Nanobody swaps against a Bacillota single-stranded DNA-binding protein

The site on this single-stranded DNA-binding protein from Bacillota is a face of strands and loops where charged side chains lie among aromatic and aliphatic ones. A binder has to cover the nonpolar patches without cutting the neighbouring charges off from water or a partner. Every structure and binding outcome here is computed, and none has been measured.

Target: MNKVILVGRLARDPEVRYTQSGKAVASFSIAVNRFGGGQGQEQTDFIPIVAWEKLAEVCGNNLTKGRRVLVEGRLQIRSYDGTDGQKRRVAEVIAQNIEFLDSRQAAAGSSGGSNNTMNDASSFGSDVFPEEEIPF

Starting nanobody: EVQLVESGGGLVQPGGSLRLSCVGSGRTLSIYDVGWYRQAPGQEPEFLARILWSGETDYADSVKGRFTISRDLAKSTVYLQMDYLKPEDTAVYYCNAIDISGEDNAWGQGTQVTVSS

The two are predicted to dock like this:
Amino acid sequence: MNKVILVGRLARDPEVRYTQSGKAVASFSIAVNRFGGGQGQEQTDFIPIVAWEKLAEVCGNNLTKGRRVLVEGRLQIRSYDGTDGQKRRVAEVIAQNIEFLDSRQAAAGSSGGSNNTMNDASSFGSDVFPEEEIPF
Amino acid sequence: EVQLVESGGGLVQPGGSLRLSCVGSGRTLSIYDVGWYRQAPGQEPEFLARILWSGETDYADSVKGRFTISRDLAKSTVYLQMDYLKPEDTAVYYCNAIDISGEDNAWGQGTQVTVSS
Repeated sequence: MNKVILVGRLARDPEVRYTQSGKAVASFSIAVNRFGGGQGQEQTDFIPIVAWEKLAEVCGNNLTKGRRVLVEGRLQIRSYDGTDGQKRRVAEVIAQNIEFLDSRQAAAGSSGGSNNTMNDASSFGSDVFPEEEIPF
Repeated sequence: EVQLVESGGGLVQPGGSLRLSCVGSGRTLSIYDVGWYRQAPGQEPEFLARILWSGETDYADSVKGRFTISRDLAKSTVYLQMDYLKPEDTAVYYCNAIDISGEDNAWGQGTQVTVSS
């Protein structure tokens, strides 16, 4: 089993790109605070997130720096050659589900975008990707 | 598959600078991680720097602070700015591109950099 579940805030706006075949892919990082064993120490991990296809477009259309999300996905380790036969590795999370955790009023105000109001069916629909799994 | 062509190599004096270019064709580089390597005669290839498709960068300790990787996706080009060059930097420099899926892995033919007085 390979499952990663994270809660954090976007460190920058998502970047959306398209493959040659037209598939969308989005990249962003989330800042995740480590629990500091009760001694007041704080550390923040910046975790790269990759989203594909419809989820990528949902991220690009709805997320900006500072937004709080829950990310459910899998850990992917990519590697490339280093020096003297050593491998260098990159870890990233391939998102399978993303839940927007900010209030809709705060999100709409921060983006100035198409997200309008809380309790509006369109705002609920704009946060939800129309993919195979849509937990409400 | 992406095709890569390096350029910008040449002869330079110690302390000088060069900027290498890696131009991609056949595919856009926007979904590729692109790296620079070098190989001197009789040596194993050495990793120098990589720019991930996300824009994040990774540098070997041996060149950190002297070399800077960057890109211009509109021109399908990745650059390696090399400052404060030393004779030990003399090598053939190669670029490598691996797409995010790992299915496309391409190398250029290399460009010679020679640092001598």

Numbering runs sequentially along each chain and follows no antibody scheme. Swaps are always in the binder, and each mutant is compared with the parent, the best design so far.

At the start, the binder's CDR1 lies by target T19 and Q20, its W53 covers target V25, S27 and V50, and its I100 meets target V25 and W52. Binder D33 and D58 pair with target R78 and R88, respectively.

The binder with T57->I is predicted to match the parent. Neither side chain at this CDR2 position keeps a steady hold on the target, so the added nonpolar surface has nothing to cover. Binder R27 slips off target Q20 at no evident cost. The parent stays.

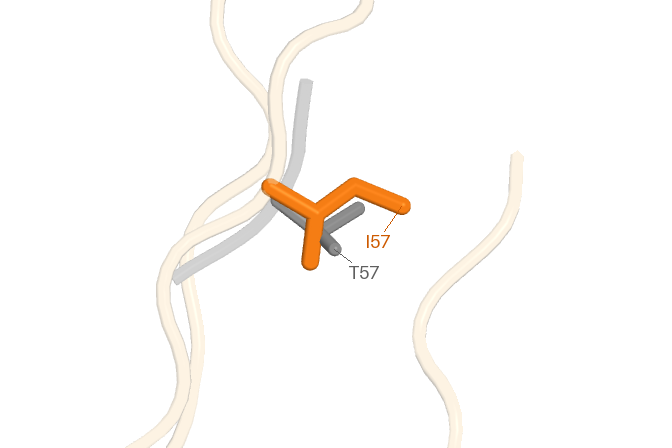
Binder T57->I, with the old side chain gray and the new one orange; target residues, blue in the close-ups, are too distant to be drawn here. Here and below, any dashes link polar atoms that lie close in one sampled model; the text counts only contacts that most of the models share.

Against the parent, R50->V + Y59->L is predicted to leave a far poorer binder. In the parent's CDR2, R50 rests on target Y80, while Y59 only grazes target R88. The mutant has no reliable modelled position, so its contacts cannot be read. Losing the long side chain against Y80 may matter, but the swaps are not separated, and both are dropped.

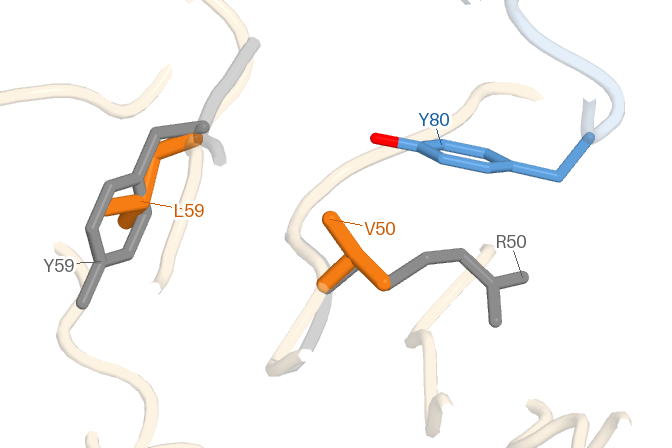
Binder R50->V + Y59->L, laid onto the parent's pose, beside target Y80.

The T28->S + S54->R mutant probably binds more strongly, going by the prediction. CDR1 position 28 gives up a faint touch on target Q20. In CDR2, where serine only brushed target E15 and S27, R54 lies against target S27 and P48 and forms a salt bridge with target E92. That extra reach plausibly outweighs the nearby like charge of target R78, though neither swap is tested alone. This mutant becomes the parent.

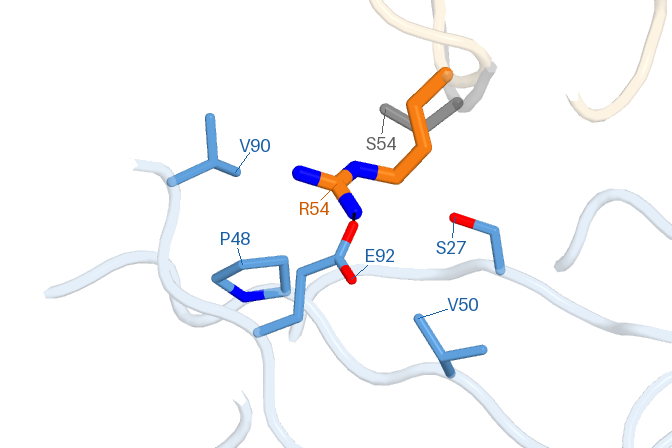
Binder S54->R among target S27, P48, V50, V90 and E92.

The binder with S28->Y + D33->E falls far below the parent in predicted binding. Position 28 stays clear of the target, and E33 in CDR1 keeps the salt bridge to target R78. However, binder F47 loses its backbone hydrogen bond to target T83, and binder R54 leaves target S27. The longer acid may keep its partner only by displacing the binder, although the tyrosine could also be responsible. The parent stays.

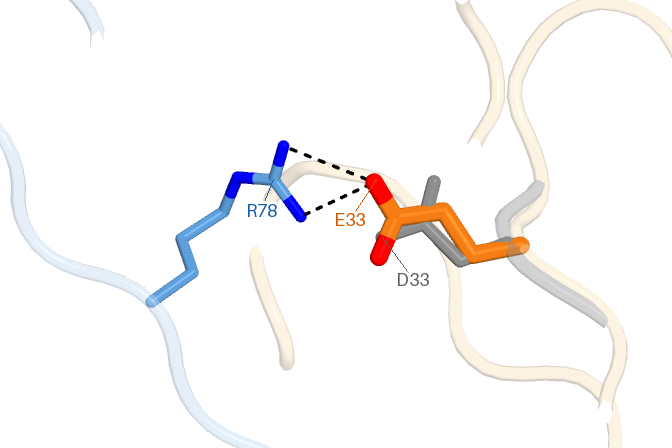
Binder D33->E beside target R78.

Relative to the parent, I31->F + R54->T is predicted to give a much weaker binder. F31 in CDR1 keeps the isoleucine's contact with target T19 and adds target V25. T54 still touches target S27 but reaches neither P48 nor E92. The lost packing and salt bridge probably outweigh whatever the ring adds, and the pair is discarded.

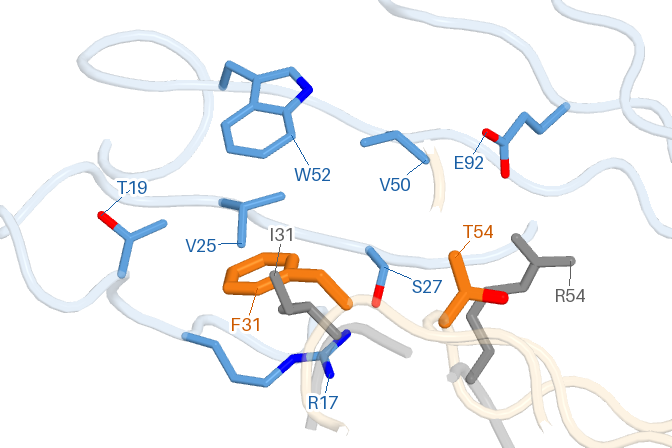
Binder I31->F + R54->T with target T19, V25, S27 and E92 among the residues drawn.

The R27->S + S30->W mutant is expected to bind far less strongly. In CDR1, S27 still touches target Q20. W30 replaces a backbone hydrogen bond to target R17 with packing along target E15, V16 and R17 and a hydrogen bond to E15. Binder E1 and E103 gain polar contacts too, but framework Y37 leaves target D81 and F47 loses its bond to target T83. Gains at one edge may be tilting the binder off the other. Neither swap is kept.

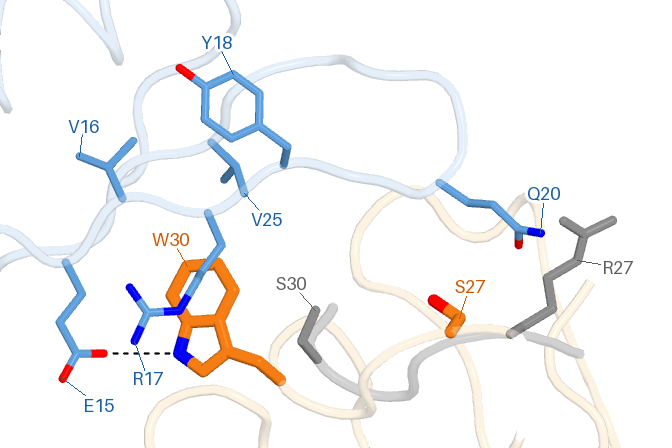
Binder R27->S + S30->W near target E15, V16, R17 and Q20.

The binder with D58->S underperforms the parent by a wide predicted margin. The CDR2 aspartate forms a hydrogen bond with target Y80 and a salt bridge with target R88, whereas the short, neutral serine holds neither. Y80 trades its contact with binder F47 for contacts with binder D33 and I98, which evidently do not compensate. This lone swap points to the carboxylate as an anchor, and D58 stays.

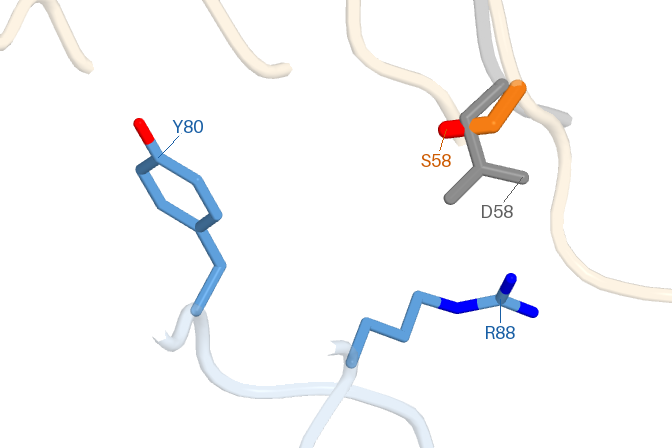
Binder D58->S beside target Y80 and R88.

Against the parent, R54->T + D58->G is predicted to leave a far poorer binder. The swaps remove the CDR2 charges that pair with target E92 and R88, and the mutant finds no dependable pose. Losing D58 is already costly alone, so little can be inferred about the threonine. The parent is unchanged.

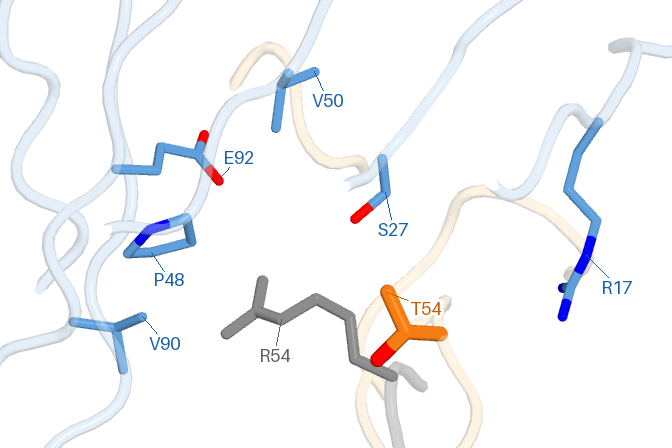
Binder R54->T near target S27, P48, V90 and E92.

The I31->L + R54->S mutant probably binds less strongly, as modelled. L31 keeps target T19 and adds target R17, but S54 returns to merely skimming target E15 and S27. The loss fits a need for more reach at position 54, with the leucine's share unknown. Neither swap is carried forward.

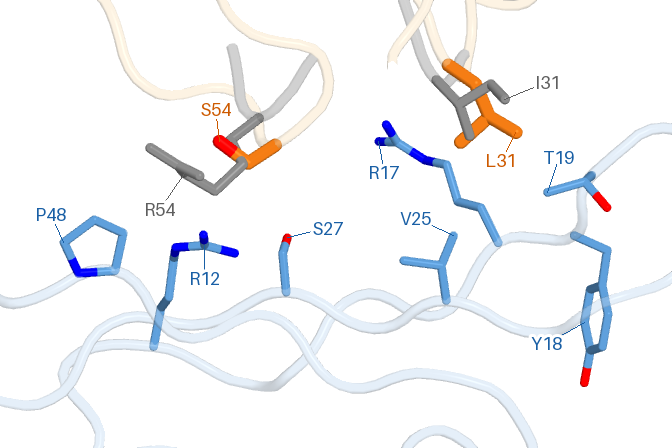
Binder I31->L + R54->S with target R17, T19, S27 and P48.

The binder with S28->D + R50->V is predicted to fall well short of the parent. D28 comes only lightly against target Y18 and Q20. V50 still touches target Y80, yet binder Y37 and F47 lose their hydrogen bonds to target D81 and T83. Simply touching the tyrosine may not be enough to seat this loop, though the added acid could contribute. The parent stays.

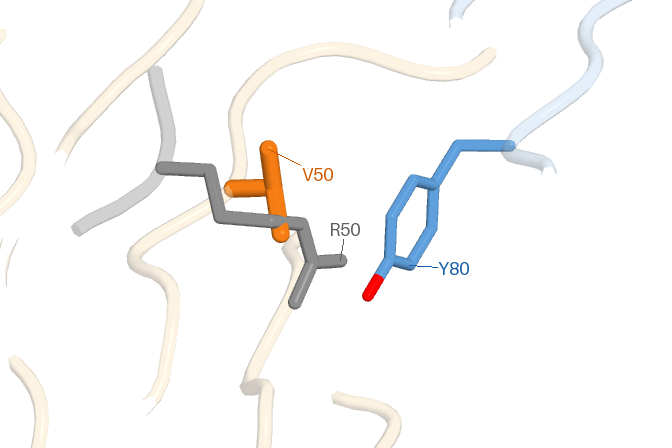
Binder R50->V beside target Y80.

Compared with the parent, S30->D + D58->N is predicted to make a much poorer binder. In the parent, the S30 backbone bonds to target R17 and D58 holds target Y80 and R88. The mutant cannot be placed with confidence. Asparagine keeps roughly the shape of aspartate without its charge, so the result fits a need for the salt bridge, but the effect of D30 is unresolved. Both are dropped.

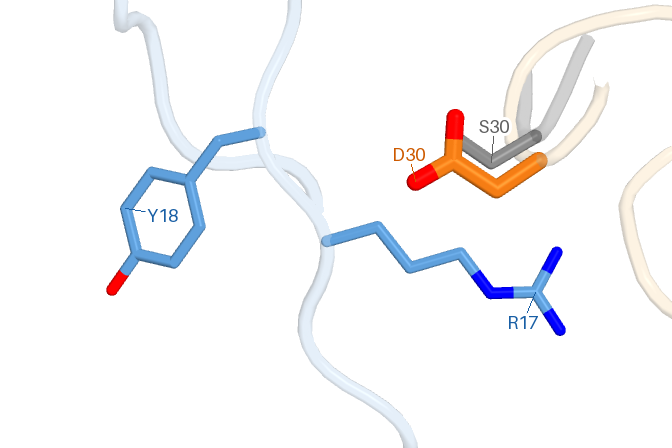
Binder S30->D near target R17 and Y18.

The I31->F + R54->I mutant is expected to bind less strongly. F31 spreads from target T19 to V25 and W52. I54 lies against target S27, P48 and E92 but cannot form a salt bridge, and binder W53 leaves target S27. The drop is smaller than with F31 and T54, suggesting that a larger nonpolar side chain suits position 54 better than a small polar one. The parent still stands.

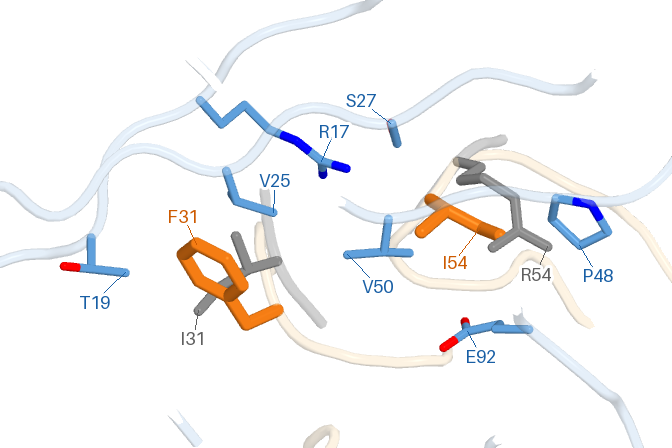
Binder I31->F + R54->I with target T19, V25, S27, P48 and E92.

The binder with Y59->F + I100->W underperforms the parent in the prediction. Position 59 only brushes target R88, with or without its hydroxyl. In CDR3, I100 touches both target V25 and W52, while W100 keeps only W52. The broad, rigid ring may fit this spot less well than a branched aliphatic chain, though the swaps are not separated. Neither is kept.

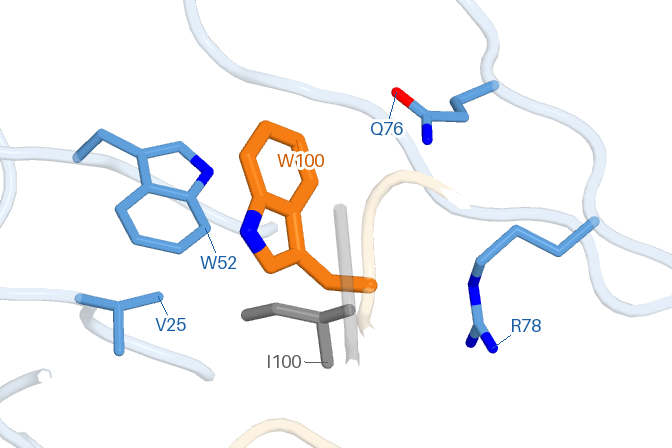
Binder I100->W near target V25, W52, Q76 and R78.

Against the parent, R50->K is predicted to leave a far weaker binder. Lysine retains the charge and still meets target Y80, but binder Y37 parts from target D81 and F47 loses its bond to target T83, as in the mutant with D28 and V50. Charge alone is therefore insufficient. Arginine's flat guanidinium group may hold the tyrosine in a way that positions the adjoining loop, and R50 stays.

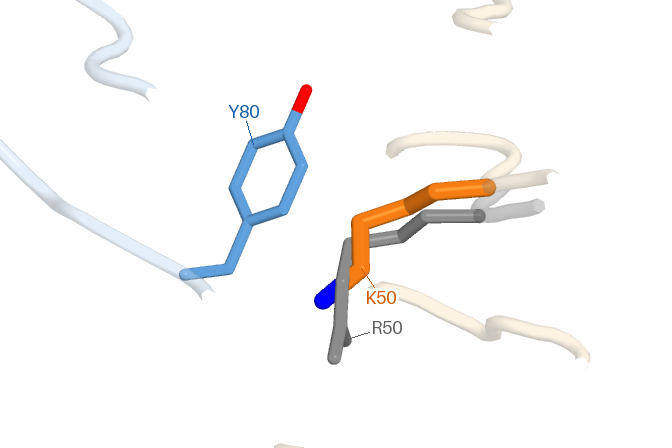
Binder R50->K beside target Y80.

The R50->M + R54->I mutant probably binds far less strongly, according to the prediction. Nonpolar chains replace the arginines that meet target Y80 and E92, and no trustworthy pose emerges. The result agrees with the other replacements of R50, although it cannot be assigned to either swap. The parent stays.

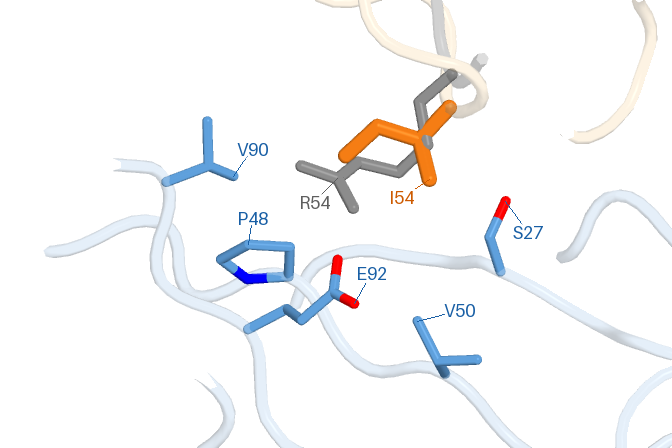
Binder R54->I near target S27, P48, V90 and E92.

The binder with R54->F + I98->V is predicted to outbind the parent. F54 gives up the salt bridge to target E92 and settles on target P48 and V90, a nonpolar patch suited to a ring, and no longer brings a positive charge near target R78. CDR3 position 98 only grazes target Y80 before and after. The pose shifts: binder R27 gains hydrogen bonds to the backbone of target Y18 and T19, and binder S28 bonds to target R17. Meanwhile, the S30 backbone bond to target R17, the I31 contact with target T19 and the Y37 bond to target D81 are lost. The ring seems the likelier cause, but the swaps come together, and both pass into the new parent.

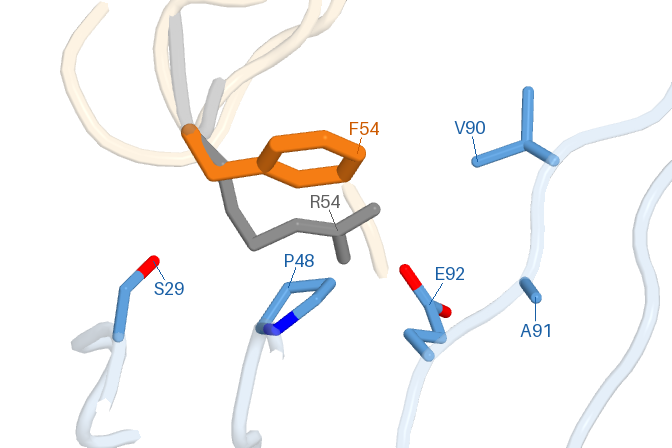
Binder R54->F, with the old binder laid onto the new pose, near target P48, V90 and E92.

Against this parent, S30->V is predicted to give a better binder. In the shifted pose, S30 touches target E15 and forms a hydrogen bond with target R17. Valine gives up that bond and lies against both residues. Their charged tips sit on hydrocarbon stems, which a small nonpolar side chain can plausibly cover. This mutant becomes the parent.

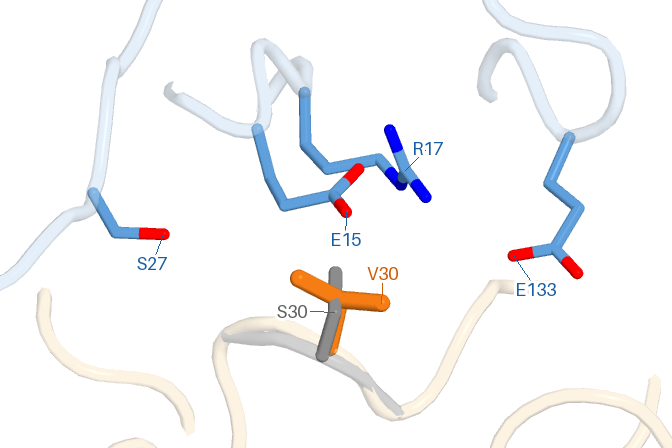
Binder S30->V near target E15, R17 and S27.

The F54->S mutant is expected to bind far less strongly. Serine leaves target P48 and V90 and finds no lasting contact. Binder R27 loses its bond to target Y18, S28 its bond to target R17, and I31 its contact with target V25. Earlier contacts return, including binder I31 with target T19 and binder Y37 with target D81. This lone swap suggests that the ring both covers the patch and supports the shifted pose. F54 stays.

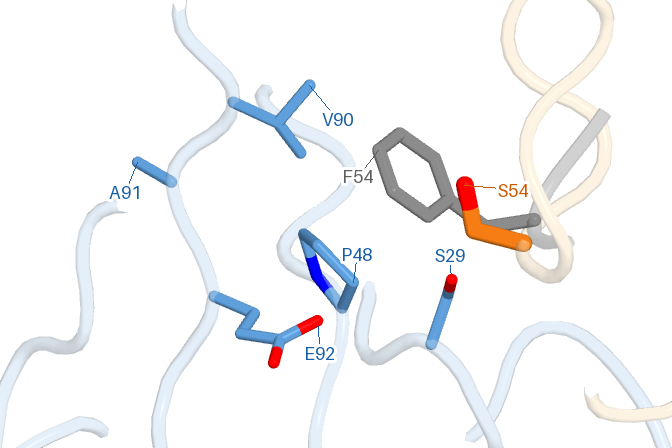
Binder F54->S near target P48, V90 and E92.

The best design overall carries T28->S + S30->V + S54->F + I98->V. It is predicted to bind far better than the starting nanobody, with a confidently modelled interface.

Final nanobody: EVQLVESGGGLVQPGGSLRLSCVGSGRSLVIYDVGWYRQAPGQEPEFLARILWFGETDYADSVKGRFTISRDLAKSTVYLQMDYLKPEDTAVYYCNAVDISGEDNAWGQGTQVTVSS

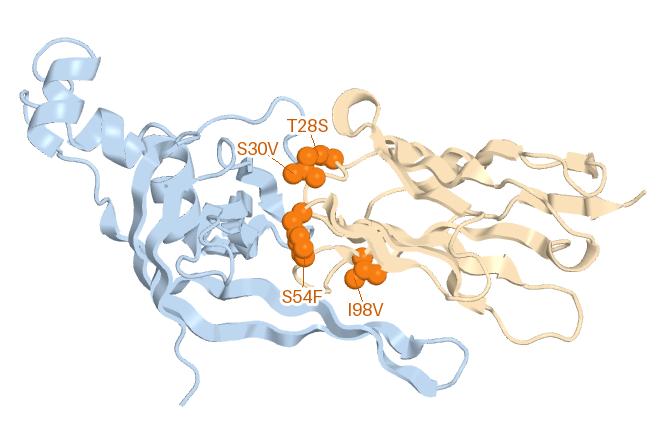
The whole final complex, with the target pale blue, the binder pale orange and the side chains that differ from the start as orange spheres.

The predictions favor arginine at binder position 50 against target Y80, an aspartate at 58 to pair with target R88, and a phenylalanine at 54 over target P48 and V90. At 30 they favor a small nonpolar side chain against target E15 and R17. Binder D33 at target R78, W53 at target S27, P48 and V50, and I100 at target V25, V50 and W52 also carry the final interface, as do the CDR1 hydrogen bonds to target R17, Y18 and T19, though none is tested alone.

The predictions disfavor replacing R50, even with lysine, removing the charge at 58, and putting a small polar residue at 54. Extra bulk at 30, 33 or 100 looks unpromising, on evidence from paired swaps only. On this face, new local contacts seem to help only when the rest of the binder can stay well seated.